The target is a bacterial protein of the nuclear transport factor 2 family. Its site spans several strands and the adjoining loops, with a mix of hydrophobic side chains, charges and accessible backbone.

Target sequence: MSDTAMPDAIRAFVDTTNAGDSEGFVAAFTDDAYLNDWGREFHGRDGVASWNETDNIGKRSHFDVHGIRAGRMPEQYLLTLTVSGDGYNGPGTFTFDLRDGLIARFLIA

The starting antibody Fv, numbered sequentially along each chain: VH: EVQLVQSGAEVKKPGSSVKVSCKASGGSFDFSLFSWVRQAPGQGLEWMGAIIPFFGTANYAQKFQGRVTITADESTSTAYMELSSLRSEDTAVYYCARQDTKYSILAYWGQGTLVTVSS VL: NFMLTQPHSVSESPGKTVTISCTRSSGSFFRNSVQWYQQRPGSAPTTVIYEGNKRASGVPDRFSGSIDSSSNSASLTISGLKTEDEADYYCQSKGRDTRNLIFGGGTKLTVL

Predicted complex (target, then binder):
Amino acid sequence: MSDTAMPDAIRAFVDTTNAGDSEGFVAAFTDDAYLNDWGREFHGRDGVASWNETDNIGKRSHFDVHGIRAGRMPEQYLLTLTVSGDGYNGPGTFTFDLRDGLIARFLIA
Amino acid sequence: EVQLVQSGAEVKKPGSSVKVSCKASGGSFDFSLFSWVRQAPGQGLEWMGAIIPFFGTANYAQKFQGRVTITADESTSTAYMELSSLRSEDTAVYYCARQDTKYSILAYWGQGTLVTVSS
Amino acid sequence: NFMLTQPHSVSESPGKTVTISCTRSSGSFFRNSVQWYQQRPGSAPTTVIYEGNKRASGVPDRFSGSIDSSSNSASLTISGLKTEDEADYYCQSKGRDTRNLIFGGGTKLTVL
């Protein structure tokens, strides 16, 4: 367990993915969110919904969280996890920038 | 608009190392994916590894794990590939390539850098 | 992981149609993850087809791509062949569980 408490938006991100709740997943993001998946860019809630369909809940992704830590920027968090499902399977590090309690930026290394 | 300009050709001896640079202009450097791909004379394309500069860590093809180091310098918008313990089989043209941010393709390629390994 | 197998060379006359195959040894072409690159001598590769069947900007519509899941292969088809189409062609895909890119061995197209 890390010393960093998991923010509510990131907890929602994980829980909605594991529950297959696409509406709840998109709602964890700001309306102008930026998503970068290993060099692929997605903009706004429409972009997040698109990625969720092609790469996440649409692929029955499941997240097994190992830890969370603060990043180098204010309101930035790094989540370490293992992803399983019909799409990507393996370890991941997810970087989140929050704004007003929602995910404004989501970066996948 | 997007351009990748690589360092010039090099002649190296076996056992040495080479570091090839790739200066990027246009687009976001930090969040772009940069790949290194080589092509031995008369041979096909071979992916070596990739980096997104913001994360600072690279993914490598298994064949090159332990011999290749891919890095990036945000202040100069330059990606680097260093290959150590050079052998004659490493004689090739080395390309950097940048992934398009709208489509998952290696859309922009540098001009290539010929590295010749000879005694 | 997997391999992509292409014929070493293909040839056809101007005005005719050629198809270059790219067979994947294991796993499917996940999300139509197949790109095709053209390389002329002395030049860097350029994209002609991406995501299985989409043409890159500036590529003539006589270039097309397809995926046949029953044979686990992708195809690049060039109709109305021109001498300027003479080049090496590479397919490329990636593994589902990795960020590694895999290139096919390449196909030399000769237009006779």
């Amino acid at each position: 367990m890390s010393d960093t408490a998991m923010p509510d938006a990131i907890r929602a991100f994980v829980d909605t993915t594991n529950a297959g709740d696409s509406e709840g997943f998109v709602a964890a993001f700001t309306d102008d969110a930026y998503l970068n998946d290993w060099g692929r860019e997605f903009h706004g809630r429409d972009g997040v919904a698109s990625w969720n369909e092609t790469d996440n809940i649409g692929k029955r992704s499941h997240f097994d969280v190992h830890g969370i830590r603060a990043g180098r920027m204010p309101e930035q968090y790094l989540l370490t996890l293992t992803v399983s499902g019909d799409g990507y399977n393996g370890p991941g590090t997810f970087t989140f920038d929050l704004r007003d309690g929602l995910i404004a930026r989501f970066l996948i290394a | 608009e997007v351009q990748l300009v690589q360092s010039g050709a090099e002649v190296k001896k076996p056992g040495s190392s080479v570091k090839v640079s790739c200066k990027a202009s246009g687009g976001s450097f930090d969040f772009s994916l940069f790949s290194w791909v080589r092509q031995a004379p008369g041979q096909g394309l071979e992916w070596m590894g990739a980096i997104i500069p913001f994360f600072g860590t690279a993914n490598y093809a298994q064949k090159f794990q332990g011999r290749v180091t891919i890095t990036a310098d945000e202040s100069t918008s330059t990606a680097y590939m260093e290959l150590s313990s050079l052998r004659s089989e490493d004689t090739a043209v080395y390309y950097c390539a940048r992934q398009d941010t709208k489509y998952s393709i290696l859309a922009y390629w540098g001009q290539g850098t010929l590295v010749t390994v000879s005694s | 992981n997997f391999m992509l197998t292409q014929p070493h060379s293909v040839s056809e006359s101007p005005g005719k149609t050629v198809t270059i195959s790219c067979t994947r040894s294991s796993g499917s072409f996940f999300r139509n993850s197949v790109q095709w690159y053209q390389q002329r001598p002395g030049s860097a590769p350029t994209t002609v087809i991406y995501e299985g069947n989409k043409r890159a900007s500036g590529v003539p519509d006589r270039f097309s791509g397809s995926i046949d899941s029953s044979s686990n292969s992708a195809s690049l088809t060039i109709s109305g062949l021109k001498t300027e189409d003479e080049a090496d062609y590479y397919c490329q895909s990636k593994g589902r569980d990795t960020r590694n890119l895999i290139f096919g061995g390449g196909t030399k197209l000769t237009v006779l």

All structures here are modeled, so every effect on binding is a prediction, not a measurement. The starting design serves as the first lead.

Heavy-chain Q99Y is predicted to bind far worse than the starting design. In CDR-H3, the glutamine hydrogen-bonds to the backbone of target W38, whereas the mutant cannot be placed reliably. Tyrosine may be too bulky and rigid to reproduce that bond.

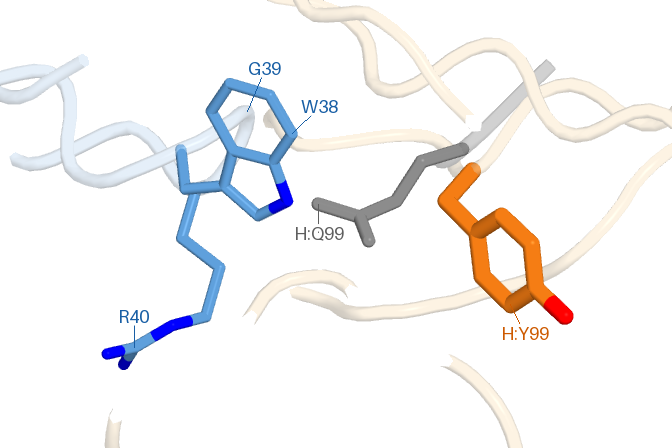
Heavy-chain Q99Y is overlaid on the earlier pose, with the old side chain gray, the new one orange and target W38, G39 and R40 blue. In every panel, a dashed line is a polar contact in that particular model; the text follows the consensus of the predictions, so the two can differ.

Heavy-chain F54M and F55L with light-chain R99I underperform badly in silico. Both CDR-H2 phenylalanines rest on target L107, and the second also reaches I108 and A109. The arginine lies against target W38 and bonds to the A109 backbone. No dependable pose emerges, and the loss of the rings cannot be separated from that of the arginine.

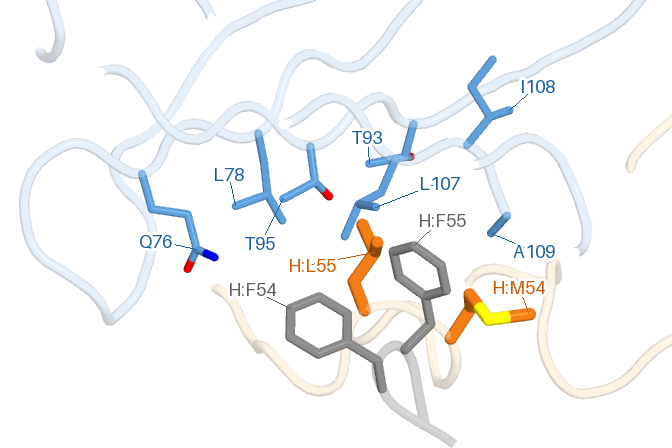
Heavy-chain F54M and F55L are shown near target L107, I108 and A109.

Heavy-chain N59I outperforms the starting design in silico and becomes the current lead. Old and new CDR-H2 side chains both contact target W38, while elsewhere light-chain R31 loses a hydrogen bond to the target T54 backbone. A nonpolar side chain may suit the tryptophan ring better in this setting.

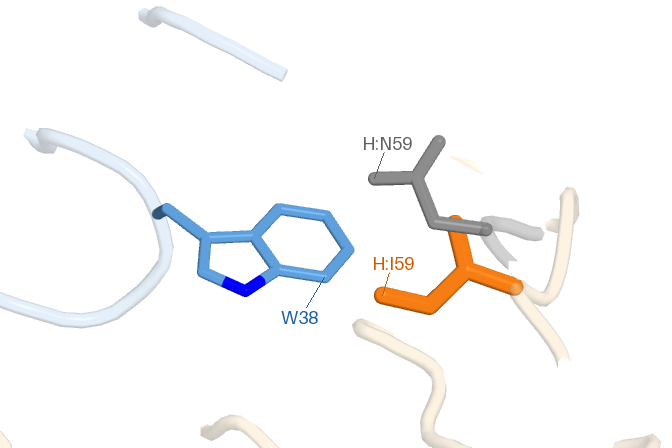
Heavy-chain N59I is shown beside target W38.

With heavy-chain S104Q, predicted binding is about unchanged, and the mutation is not kept. The CDR-H3 serine only grazes target R40. The longer glutamine settles against it, but the added contact brings no evident benefit.

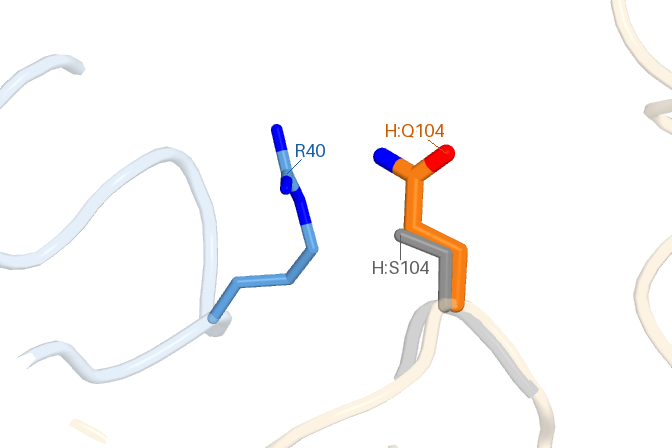
Heavy-chain S104Q appears with target R40.

The mutant combining heavy-chain I59N and T101D with light-chain D97G is predicted to bind much worse. In the current lead, heavy-chain T101 contacts target E41 and pairs with it backbone to backbone. Light-chain D97, in CDR-L3, lies on target Y88 and N89 and bonds to the N89 backbone. The mutant's pose is uncertain. Reverting the isoleucine beside target W38 only restores a starting residue, so likelier causes are a new negative charge near target E41 or a looser CDR-L3.

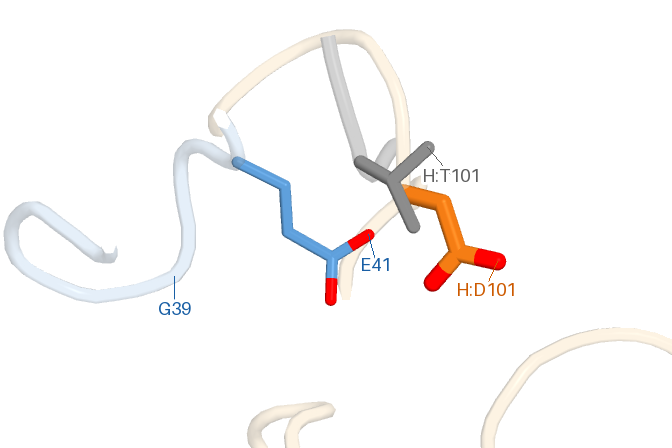
Heavy-chain T101D is drawn with target G39 and E41.

Heavy-chain I52A underperforms sharply in silico. This CDR-H2 isoleucine presses against target W38, and trimming it to a methyl group leaves no convincing complex. Its hydrophobic bulk appears necessary to cover the tryptophan.

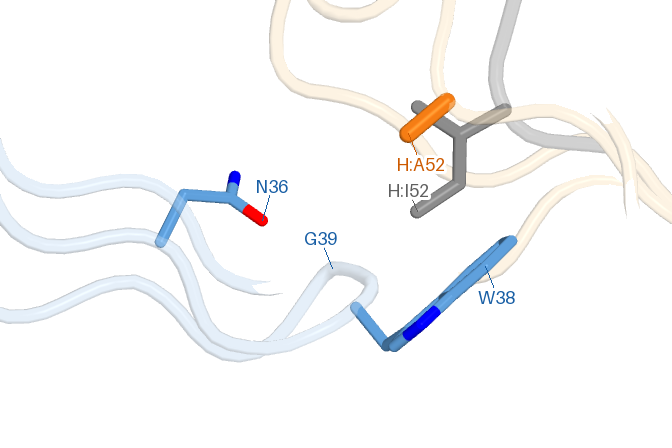
Heavy-chain I52A is shown near target N36, W38 and G39.

Heavy-chain F31L and I52G plus light-chain D97S are predicted to bind far worse. In CDR-H1, heavy-chain F31 touches target L107 and makes a backbone hydrogen bond to target N36. The other mutations shorten side chains that meet target W38 and the Y88–N89 loop. The mutant has no trustworthy placement. Given the alanine result, losing the isoleucine could suffice, though nothing is isolated here.

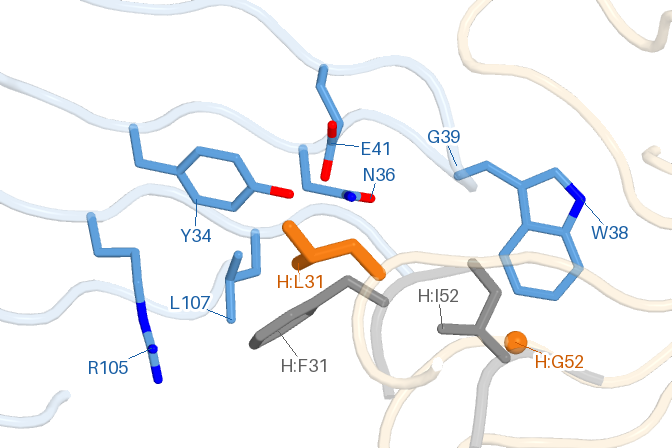
Heavy-chain F31L and I52G are overlaid on the earlier pose near target N36, W38 and L107.

Light-chain R31E performs about level with the current lead in silico and is set aside. The CDR-L1 arginine forms a salt bridge with target D55 but sits near the positive target R40 and K59. Glutamate instead contacts target K59 and G87, and light-chain R96 gains contact with target Y88 and N89. Relief from repulsion may offset the lost bridge.

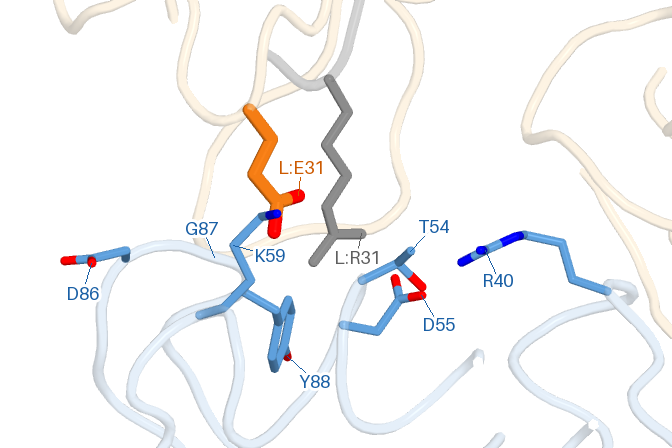
Light-chain R31E is shown among target R40, D55, K59 and G87.

For heavy-chain T101Q, the prediction is worse binding. The backbone hydrogen bond with target E41 survives, but packing against that residue disappears, even as heavy-chain F31 gains packing with target N36. The short, branched threonine seems to fit this strand more snugly.

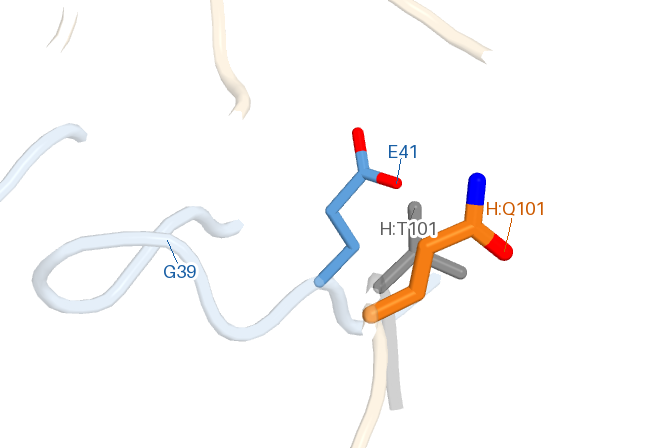
Heavy-chain T101Q appears beside target G39 and E41.

Light-chain R99D underperforms by a wide margin in silico. In the current lead, this CDR-L3 arginine forms a salt bridge with target D37, besides meeting W38 and the A109 backbone. The mutant yields no reliable pose. Aspartate probably lacks the reach for these contacts and is repelled by target D37.

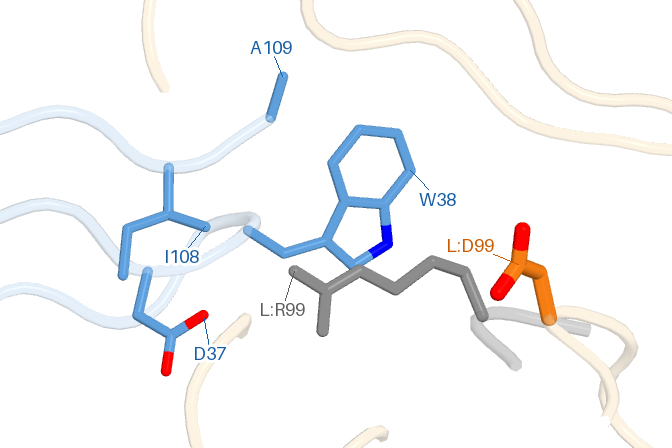
Light-chain R99D is overlaid on the earlier pose near target D37, W38 and A109.

Heavy-chain F54Y with light-chain R96I and D97Y leaves predicted binding much the same, so the current lead stands. The heavy-chain tyrosine keeps its contact with target L107 and adds a hydrogen bond to target Q76. Both new light-chain residues touch target N89, but the arginine's bonds to the target G85 and G87 backbone are gone, as is the aspartate's bond to N89. Gains and losses may cancel.

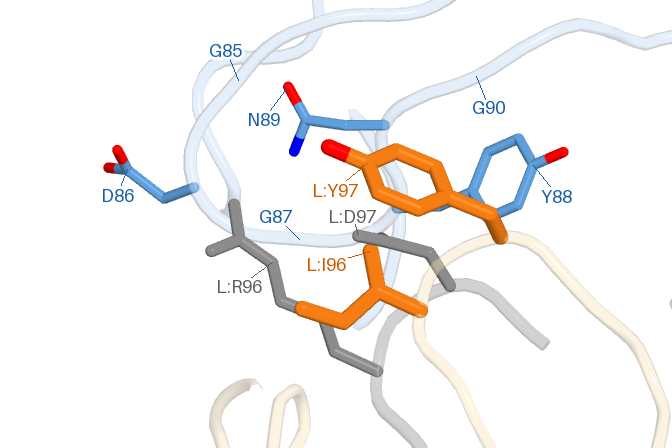
Light-chain R96I and D97Y are drawn along target G85 through G90.

Heavy-chain F31V with light-chain R96H and R99Y is predicted to bind far worse. The original residues engage target N36 and L107, the G85–G87 loop, and D37, W38 and A109, respectively. The new contacts cannot be read with confidence. Every replacement of light-chain R99 so far accompanies a large drop, making it a suspect, but the other mutations may contribute.

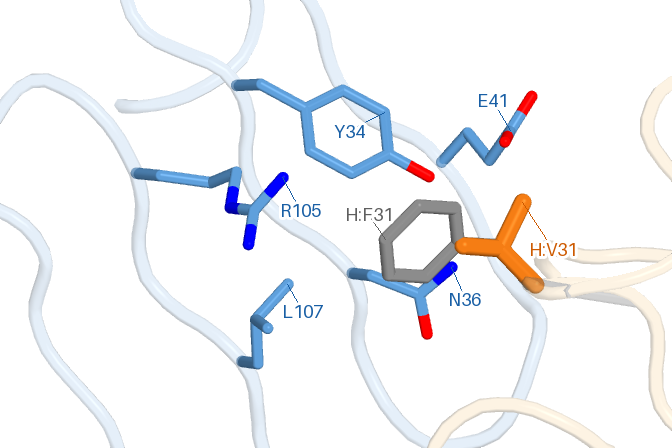
Heavy-chain F31V is overlaid on the earlier pose near target Y34, N36 and L107.

In silico, heavy-chain K102Y greatly underperforms the current lead. The CDR-H3 lysine only brushes target R40, and the mutant has no well-defined pose. The contacts do not explain so large a loss.

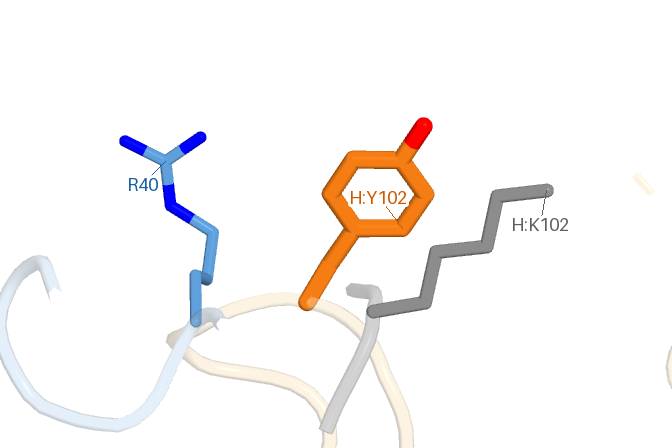
Heavy-chain K102Y is overlaid on the earlier pose beside target R40.

Heavy-chain F54Y alone is predicted to bind better and joins heavy-chain N59I in the current lead. The ring stays against target L107, while the added hydroxyl hydrogen-bonds to target Q76, the likely source of the gain. This suggests that light-chain R96I and D97Y together masked its benefit earlier.

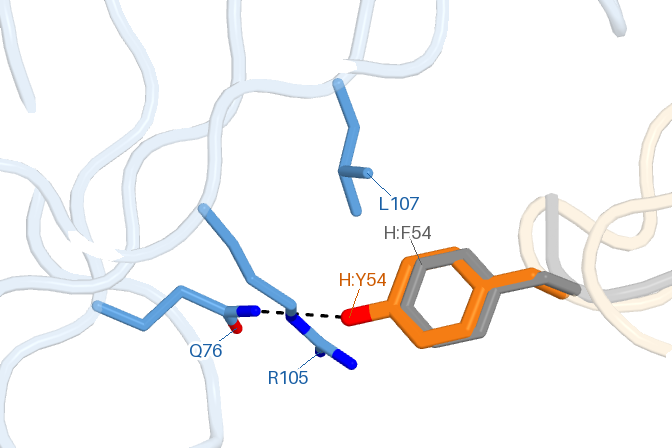
Heavy-chain F54Y is shown with target Q76, R105 and L107.

Heavy-chain L33V and I59N with light-chain R31E outperform the current lead in silico, and all are kept. In CDR-H1, valine contacts target W38 as leucine did, while the restored asparagine makes only glancing contact where isoleucine packed. The light-chain glutamate trades the salt bridge to target D55 for one to target K59 and removes a like charge near target R40. Better charge matching may help, yet light-chain R31E alone was neutral and heavy-chain N59I was earlier a gain. These effects may depend on their surroundings, and the credit belongs to the combination.

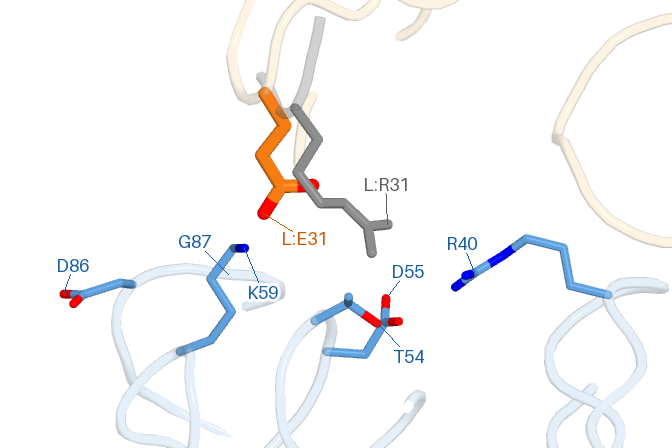
Light-chain R31E appears with target R40, D55 and K59.

This mutant is the best overall. It differs from the start by heavy-chain L33V and F54Y and light-chain R31E, and it is predicted to bind far better, with a confidently modeled interface.

Final sequence: VH: EVQLVQSGAEVKKPGSSVKVSCKASGGSFDFSVFSWVRQAPGQGLEWMGAIIPYFGTANYAQKFQGRVTITADESTSTAYMELSSLRSEDTAVYYCARQDTKYSILAYWGQGTLVTVSS VL: NFMLTQPHSVSESPGKTVTISCTRSSGSFFENSVQWYQQRPGSAPTTVIYEGNKRASGVPDRFSGSIDSSSNSASLTISGLKTEDEADYYCQSKGRDTRNLIFGGGTKLTVL

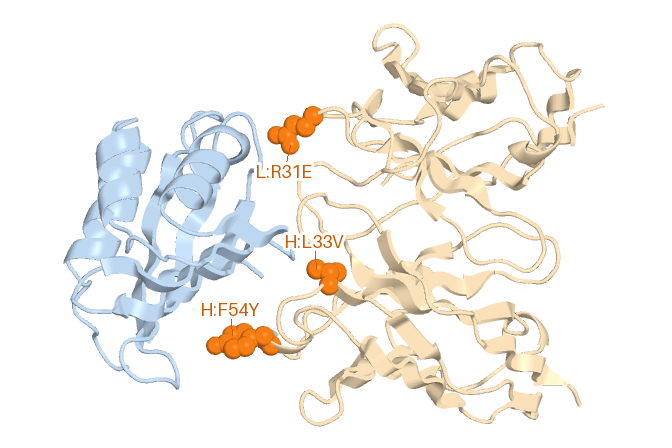
The final complex shows the target in pale blue, the binder in pale orange and side chains that differ from the start as orange spheres.

The predictions favor a binder that surrounds target W38. That means a bulky aliphatic residue at heavy-chain 52, a hydrophobic one at heavy-chain 33, glutamine at heavy-chain 99 to bond to the backbone, and arginine at light-chain 99, which also pairs with target D37. Around target L107 they favor aromatic rings at heavy-chain 31, 54 and 55, although only position 54 is tested alone, where tyrosine reaches target Q76.

Among the polar contacts, the models favor threonine at heavy-chain 101 against target E41, and apparently light-chain R96 and D97 for bonding to the target G85–N89 backbone. Glutamate at light-chain 31 complements target K59, with a predicted gain only in combination, and the preference at heavy-chain 59 may depend on context. The predictions argue against shrinking heavy-chain I52, reversing the charge of light-chain R99, lengthening heavy-chain T101 to glutamine, or placing tyrosine at heavy-chain 99 or 102.